# Mutating a minibinder against an isomerase

The target is 1-(5-phosphoribosyl)-5-[(5-phosphoribosylamino)methylideneamino] imidazole-4-carboxamide isomerase.

Target sequence: MKQNLIVMLTFNDETVKNAKECFLACKDLPVKDWGFKDIGLPRDEMVDLVKTMKAEGKVTNLEIVSLSEEEGLAGAKIAVEAGFDVLMGTVYYDSIRDYLKGTGVKYYPFCGKVYGHPSILDGTIEEVTAHARELEAKGVDGIDLLSYRYTGDAVTLLGEVVKAVNIPVVSAGSIDTYERIMEVVGTGADGMTMGSALFAQKFKKDGSFRENLELVCDYMAKH

Starting binder sequence: QESETRRRVRYIYKEAQRTGDAEEAEREIRELRAAARAEGASPGLERMFEQVLEALEEMAERARR

Predicted starting complex, target first:
Amino acid sequence: MKQNLIVMLTFNDETVKNAKECFLACKDLPVKDWGFKDIGLPRDEMVDLVKTMKAEGKVTNLEIVSLSEEEGLAGAKIAVEAGFDVLMGTVYYDSIRDYLKGTGVKYYPFCGKVYGHPSILDGTIEEVTAHARELEAKGVDGIDLLSYRYTGDAVTLLGEVVKAVNIPVVSAGSIDTYERIMEVVGTGADGMTMGSALFAQKFKKDGSFRENLELVCDYMAKH
Amino acid sequence: QESETRRRVRYIYKEAQRTGDAEEAEREIRELRAAARAEGASPGLERMFEQVLEALEEMAERARR
């Protein structure tokens, strides 16, 4: 399978209270990338979960949705202090990139005009692809694209961003059907995030988190 | 033109976020959508309406928690 699945232990925009239990129940599945948010767990439980995931050989992702430089810097500090491998999200600021430089934390900022909470991705395809090239020139490690939050054609936008840059592009969020999984795969994007869809049982009604995730893993392995 | 409609949609959404009144925003967006449809709104503008209405529904759900 070419695309990387990043499993987020989040529901309703925060880390679920039983995140560690969910992770341990699924650590044997072929998922290398795991992540969660800075909201939902106390800091000591966040650090413990990162350590647990890393002890199992997993790549750890912190997702921060922020529009301000101050909030983005706060997220970057958490990523470094807790030992995350990747910071996903934030509106790009030079100060965030500079803070992460030399720390080992990879930086995947938002691309395009992201506003509001819940987030909306706006801009023409030309504006978004130009921003992707600018981010690449700034030396970020990849792109966090909120494809299915886009006010236009999500699949077309994602495909054009993938073509526009040589750094990894991740389609983040709202991938809650097999059709959307295949749409992302078809663009050549490097990865996708999935969280709420698994807890909401979008792949198996009345199925556990593990049962839903196992179906997604099996589906992606065959396609 | 559609540029002005998009600007008004963004304004309405930002106000809903500030005030927490997602239901009033939904009514306003639906009125704009109806007017735009009567004038032959582009597929792109229709997608914007759909995305914002979905985001307003999510906003309302979060407020109920």
């Amino acid at each position: 399978m070419k695309q990387n699945l990043i499993v987020m232990l989040t529901f309703n925009d925060e880390t679920v209270k039983n995140a560690k239990e969910c992770f341990l129940a699924c650590k044997d599945l072929p998922v290398k990338d795991w992540g969660f948010k800075d909201i939902g767990l106390p800091r000591d439980e966040m650090v413990d979960l990162v350590k647990t995931m890393k002890a199992e050989g997993k790549v750890t992702n912190l997702e921060i949705v922020s529009l301000s430089e101050e909030e983005g810097l706060a997220g970057a500090k958490i990523a470094v202090e807790a030992g995350f491998d990747v910071l996903m999200g934030t509106v790009y600021y030079d100060s965030i990139r500079d803070y992460l430089k030399g720390t080992g934390v990879k930086y995947y900022p938002f691309c395009g005009k992201v506003y509001g909470h819940p987030s909306i991705l706006d801009g023409t395809i030309e504006e978004v692809t130009a921003h992707a090239r600018e981010l690449e020139a700034k030396g970020v490690d990849g792109i966090d694209l909120l494809s299915y939050r886009y006010t236009g054609d999500a699949v077309t936008l994602l495909g054009e961003v993938v073509k526009a840059v040589n750094i990894p592009v991740v389609s983040a969020g709202s991938i809650d059907t097999y059709e959307r999984i295949m749409e992302v795969v078809g663009t050549g994007a490097d990865g996708m995030t999935m969280g709420s869809a698994l807890f909401a049982q979008k792949f198996k009604k009345d199925g556990s988190f593990r049962e839903n995730l196992e179906l997604v893993c099996d589906y992606m392995a065959k396609h | 033109q559609e540029s002005e409609t998009r600007r008004r949609v963004r304004y309405i959404y930002k106000e809903a976020q500030r005030t927490g009144d997602a239901e009033e925003a939904e009514r306003e967006i639906r009125e704009l959508r109806a007017a735009a449809r009567a004038e032959g709104a582009s597929p792109g503008l229709e997608r914007m309406f759909e995305q914002v209405l979905e985001a307003l529904e999510e906003m309302a759900e979060r407020a109920r928690r």

All structures and outcomes here come from a structural model, so they are plausible predictions that no measurement has confirmed.

## Positions away from the contact surface

Q: Binder R37, on helix 2, has no lasting contact with the target. Could you tell me whether R37E improves the predicted affinity?

A: No, predicted affinity is about steady, and the starting design remains the running best. The glutamate also stays clear of the target, which is probably why reversing the charge matters so little.

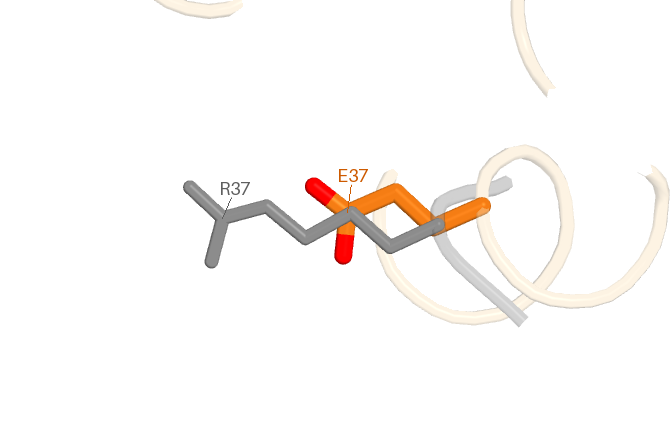
Binder mutation R37E, with no target residue near enough to draw; close-ups show the old side chain in gray, the new one in orange and target residues in blue. Here and below, any dashes link polar atoms that lie close in one sampled model; the discussion ignores those that don't recur across predictions.

Q: Binder R6, on helix 1, also lacks a steady target contact. Would R6A be a gain or a loss for predicted binding?

A: A predicted loss, so it is not kept. The model can no longer place the binder with confidence, a result the contacts do not explain.

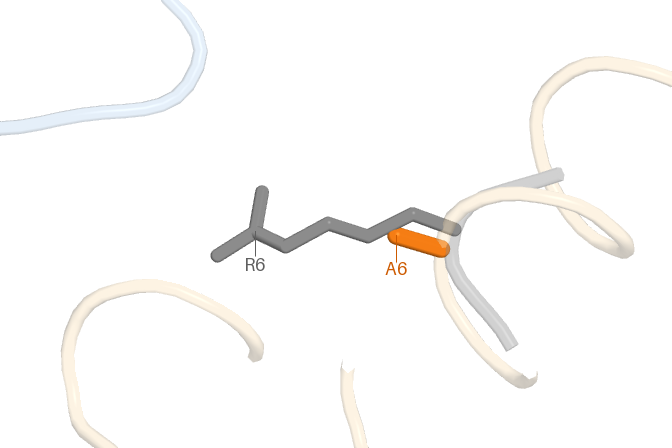
Binder mutation R6A, with no target residue near enough to draw.

## Helix 3 and the surface around target T151

Q: On binder helix 3, M48 lies against target T151 and shares a backbone hydrogen bond with it, while V52 grazes target I120 and A55 rests on it. Is M48L+V52I+A55M predicted to be a weaker or stronger partner?

A: Much weaker, it appears, and it is dropped. No reliable binding position emerges. Methionine may be too bulky at position 55, but any of the three mutations could be responsible.

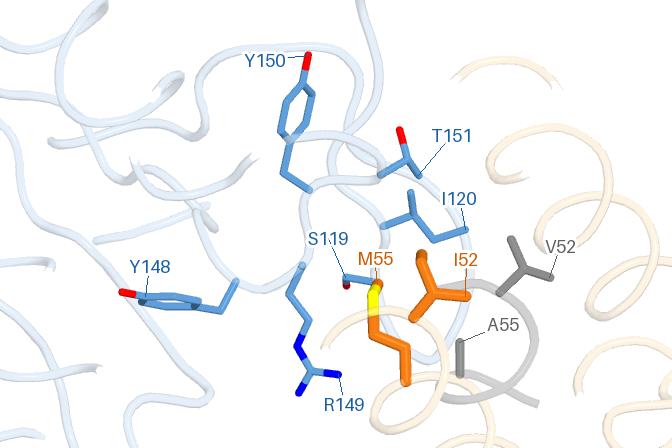
Binder mutations A55M+V52I near target I120 and Y148 to T151.

Q: M48R replaces that same methionine beside target T151 with a positively charged side chain. How does it compare with the running best?

A: It probably underperforms by a wide margin, and is set aside. The model finds no convincing placement. Binder R10 already forms a salt bridge with nearby target D122, so a second arginine may crowd and repel the first.

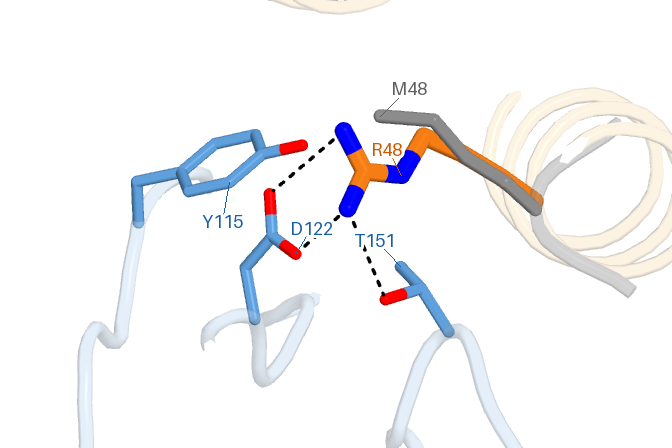
Binder mutation M48R with target Y115, D122 and T151.

Q: Besides pairing with target D122, binder R10 touches target Y115 and sits near the like charge of target K113. Binder Y11 has no steady contact, M48 meets target T151, and Q51 touches target R149 while hydrogen bonding to the backbone of Y148 and Y150. Does R10A+Y11Q+M48R+Q51L improve predicted affinity?

A: Yes, predicted affinity improves, and this becomes the running best. Binder R48 takes over the salt bridge to target D122 and hydrogen bonds to T151. Binder L51 nestles among target I120, R149, Y150 and T151, while binder A10 only brushes target Y115 and Q11 stays free.

Since M48R alone fares badly, its value depends on its company. Plausibly, removing R10 frees the aspartate for R48, while leucine suits the nonpolar parts of its surroundings. No single mutation can be given the credit.

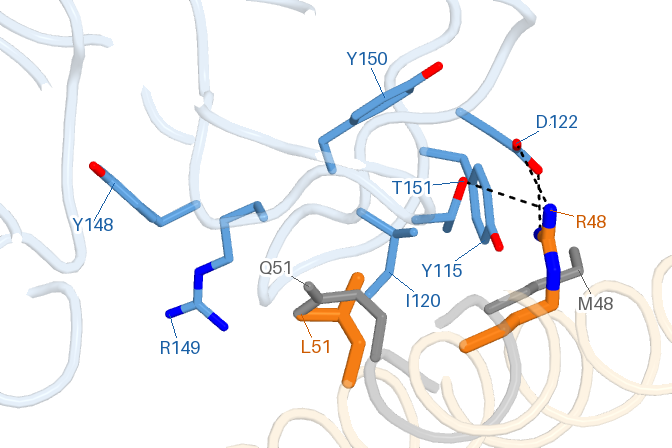
Binder mutations Q51L+M48R with target I120, D122 and Y148 to T151.

Q: Binder R47 hydrogen bonds to the backbone of target Y150 and G152, E58 touches target P118 and pairs with R149, and M59 grazes target H117 and P118. Would R47Q+E58K+M59H be a gain or a loss for predicted binding?

A: A large predicted loss, and the running best stands. The binder's placement becomes uncertain. Lysine would face the like charge of target R149, and glutamine may fall short of the backbone that arginine reaches, though these effects cannot be separated.

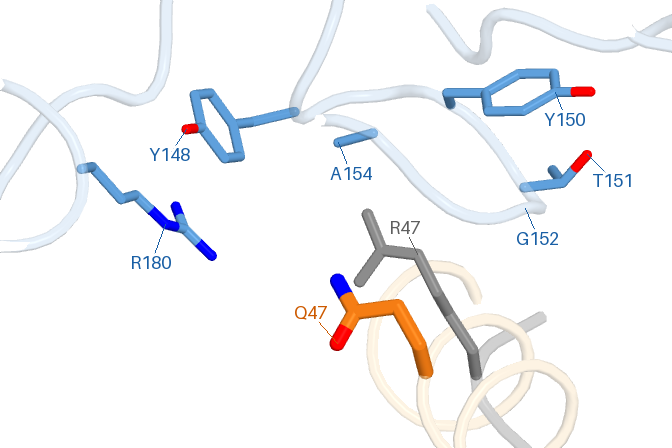
Binder mutation R47Q near target Y148, Y150, T151 and G152.

## From the binder's tail back along helix 3

Q: Binder R65, the last residue of the chain, forms a salt bridge with target E14. Is R65E predicted to be a weaker or stronger partner?

A: Apparently neither, so R65 stays. The glutamate makes no lasting contact. An exposed ion pair on a mobile tail probably contributes little, because water competes for both charges.

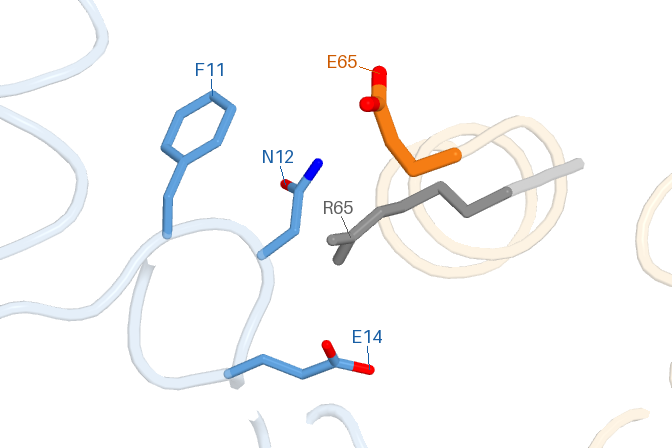
Binder mutation R65E with target F11, N12 and E14.

Q: Binder A55 lightly touches target P118 and I120. How does A55S, which adds a hydroxyl group, measure up to the running best?

A: It probably underperforms, and is not kept. The binder sits differently, with the serine just reaching target N12. In this sequence, the hydroxyl may favor a less useful arrangement.

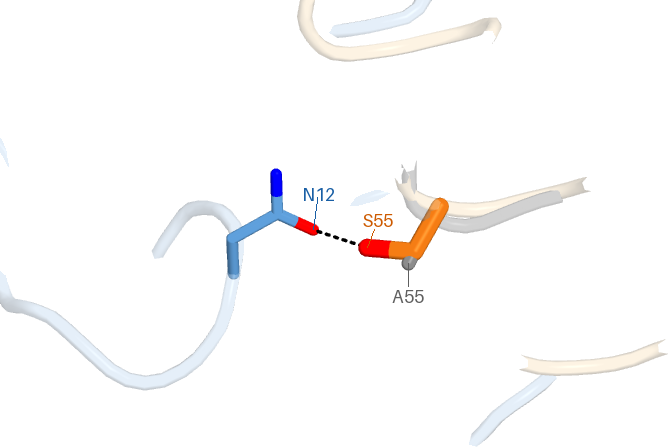
Binder mutation A55S near target N12, with the old binder laid onto the new pose.

Q: Binder L51 sits among target I120, R149, Y150 and T151. Can you tell me whether L51R improves predicted affinity?

A: No, predicted affinity drops sharply, and leucine stays. The model settles on no dependable complex. Arginine would bring a long, charged side chain into a snug site beside target R149, likely spoiling the packing and adding repulsion.

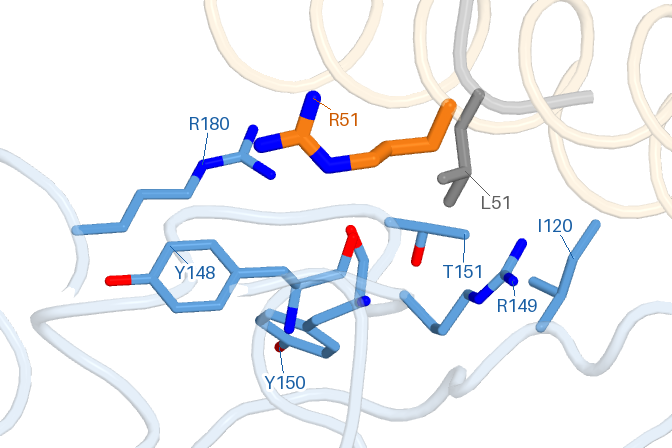
Binder mutation L51R with target I120, Y148 to T151 and R180.

## Helix 1 and the neighboring face of helix 3

Q: Binder A10 brushes target Y115, K14 lies against it, and Q17 contacts target G116 and H117, hydrogen bonding to the latter's backbone. Would A10Y+K14Q+Q17A be a gain or a loss for predicted binding?

A: Neither one, by the model's estimate, so the running best is unchanged. Binder Y10 and Q14 both rest on target Y115, while A17 hardly reaches target H117. Either the lost hydrogen bond is worth little or the added packing offsets it.

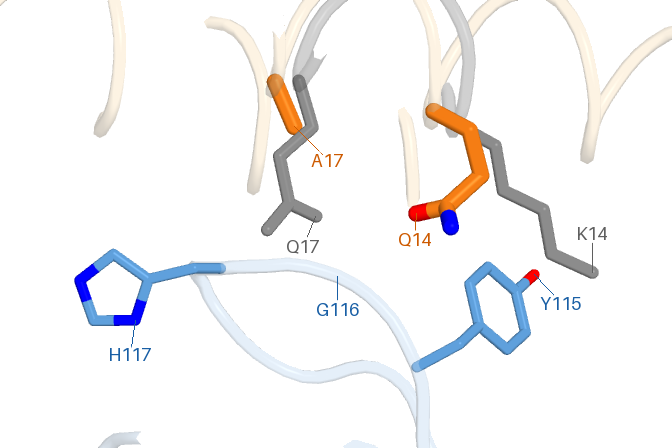
Binder mutations Q17A+K14Q with target Y115, G116 and H117.

Q: Binder K14 leans on target Y115, R47 bonds to the backbone of target Y150 and G152, and L51 fills the site beside target I120. Is K14M+R47F+L51Y predicted to be a weaker or stronger partner?

A: Far weaker, it appears, and it is discarded. No trustworthy placement is found. Phenylalanine cannot make arginine's side-chain hydrogen bonds, and tyrosine may overfill the leucine's site, although neither mutation is tested alone.

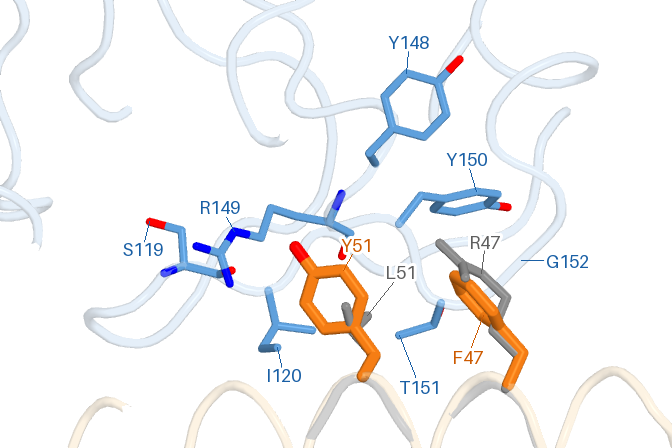
Binder mutations L51Y+R47F near target I120 and Y148 to G152, with the variant laid onto the earlier design's pose.

Q: Binder R6 still has no steady target contact. How does R6A compare with the present running best?

A: It probably outperforms it, and is carried forward. The alanine makes no lasting contact either, so the interface offers no explanation. The same mutation hurts the starting design, a reminder that an outcome in one sequence need not transfer to another.

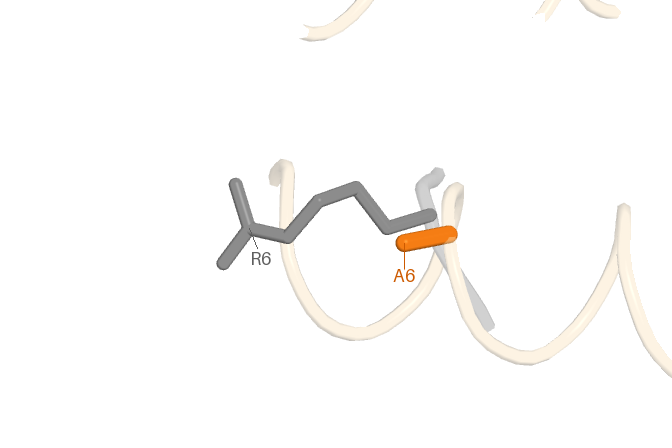
Binder mutation R6A, with no target residue close enough to show.

## Around target P118 and R149

Q: Binder A55 now rests on target P118. Does A55S improve the predicted affinity of this running best?

A: No, predicted affinity drops, and the mutation is not kept. The binder again takes up a different position, this time with the serine hydrogen bonded to target N12. That bond apparently does not make up for the rearrangement.

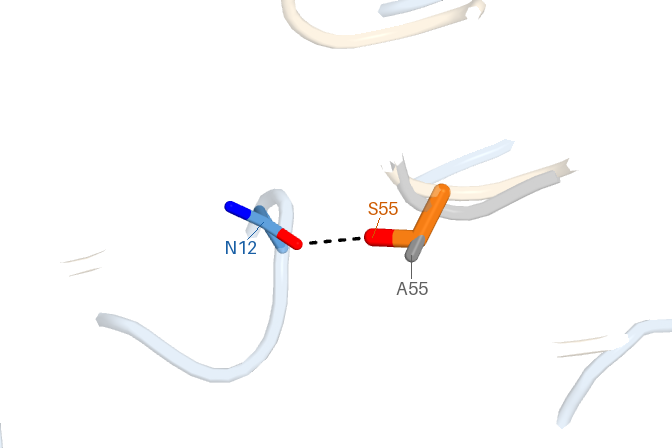
Binder mutation A55S and target N12, with the old binder laid onto the new pose.

Q: Binder Q17 touches target G116 and bonds to the backbone of H117, G44 skims target T151, and A55 meets target P118. Would Q17A+G44T+A55S be a gain or a loss for predicted binding?

A: A predicted gain, making this the running best. Binder S55 now hydrogen bonds to target R149, A17 lies against target G116, and T44 only skims target T151. Binder M59 also settles onto target P118.

Serine alone is unfavorable twice, so the accompanying mutations seem to matter. Perhaps they let the binder sit where the hydroxyl finds a useful partner, but their separate roles are unknown.

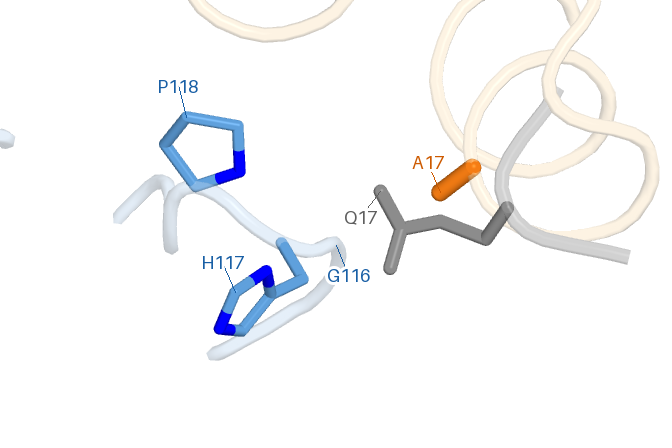
Binder mutation Q17A with target G116, H117 and P118.

## Around target Y115, D122 and T151

Q: Binder T44 grazes target T151, R48 pairs with target D122, L51 sits between target I120 and R149 to T151, and R62 hydrogen bonds to target H117. Is T44H+R48H+L51M+R62H predicted to be a weaker or stronger partner?

A: Much weaker, it appears, so the running best holds. The model cannot position this variant reliably. Histidine is shorter than arginine and mostly uncharged, so losing the salt bridge is one likely cause among several.

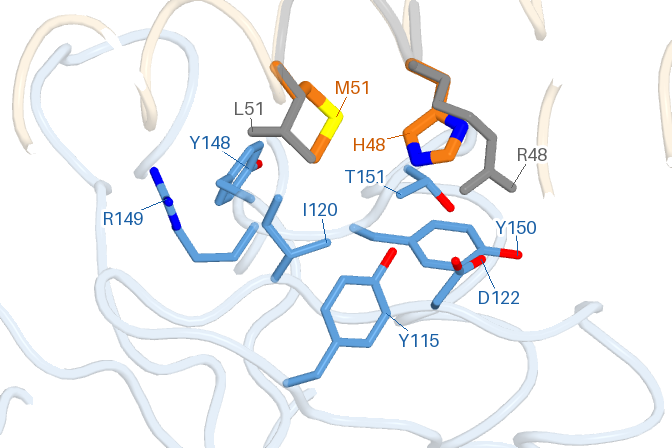
Binder mutations L51M+R48H near target I120, D122 and T151, with the variant laid onto the earlier design's pose.

Q: Binder V9 has no steady contact, A10 rests on target Y115, and M59 on target P118. How does V9A+A10R+M59L compare with the running best?

A: It probably underperforms badly, and is dropped. Binder A9 stays free, R10 touches target Y115 without pairing with D122, and L59 only grazes target H117. Target R149 trades its salt bridge with binder E58 for one with binder E54, and binder A17 leaves target G116. Arginines again occupy both 10 and 48, which fits the idea that they compete, though the other mutations may contribute.

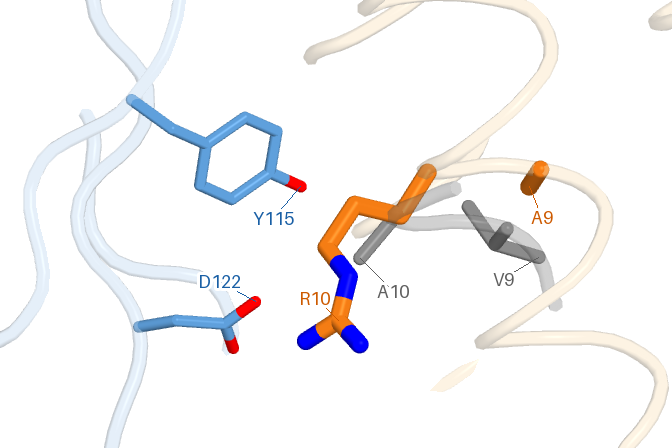
Binder mutations A10R+V9A with target Y115 and D122.

Q: Binder A10 touches target Y115, A17 touches target G116, and R48 engages target D122 and T151. Could you tell me whether A10R+A17N+R48E improves predicted affinity?

A: No, predicted affinity drops steeply, and the variant is not kept. Binder R10 regains its salt bridge with target D122, and N17 bonds to the backbone of target H117. Binder E48 hydrogen bonds to target Y115 but sits near the negative charge of D122. The binder shifts, and its E58 loses both target P118 and R149. Repulsion and these lost contacts probably outweigh the new bonds.

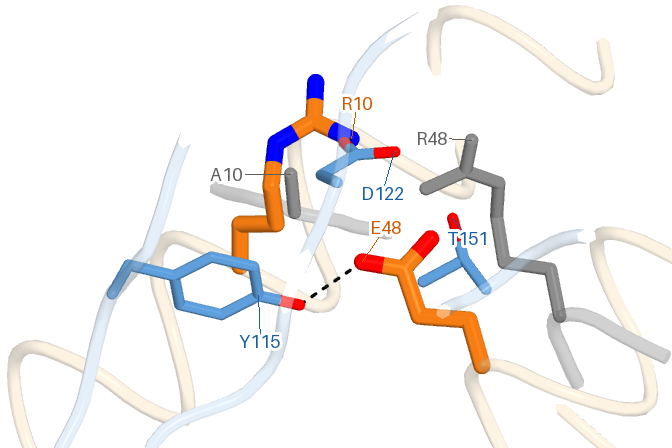
Binder mutations R48E+A10R with target Y115, D122 and T151.

## The whole interface

The best design overall carries R6A+R10A+Y11Q+Q17A+G44T+M48R+Q51L+A55S. It is predicted to be far better than the start, and its interface is modelled with confidence.

Final binder sequence: QESETARRVAQIYKEAARTGDAEEAEREIRELRAAARAEGASPTLERRFELVLESLEEMAERARR

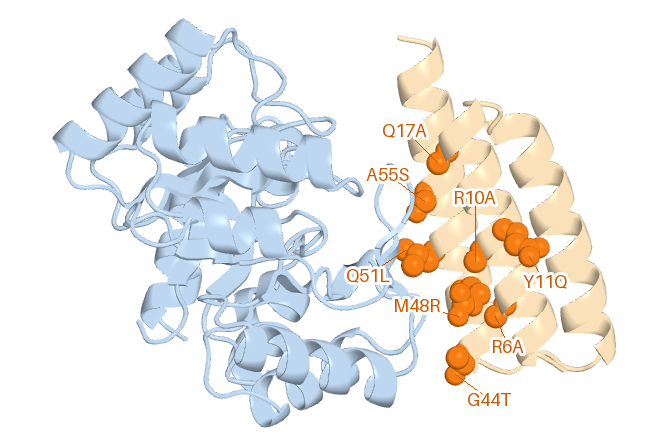
The final complex, with the target in pale blue, the binder in pale orange and side chains that differ from the start as orange spheres.

On binder helix 3, the predictions favor leucine at 51, against target I120 and R149 to T151, flanked by arginine at 48 for target D122 and arginine at 47 for the backbone of target Y150 and G152. Further along, they favor glutamate at 58 for target R149, methionine at 59 for target P118 and arginine at 62 for target H117, though most of these positions change only in groups. Position 55 appears to need a small side chain, with serine favored only alongside Q17A+G44T.

On binder helix 1, alanines suffice at 10 and 17, against target Y115 and G116. Binder K14 also leans on target Y115. Binder Y13, never varied, covers target Y115, G116 and I120 and bonds to the backbone of P118.

The predictions argue against arginine at 51 and against arginines at both 10 and 48. Variants that include aromatic residues at 47 and 51, an acid facing target D122 or a base facing target R149 also fare poorly, whereas charge reversals at binder positions 37 and 65 make little predicted difference.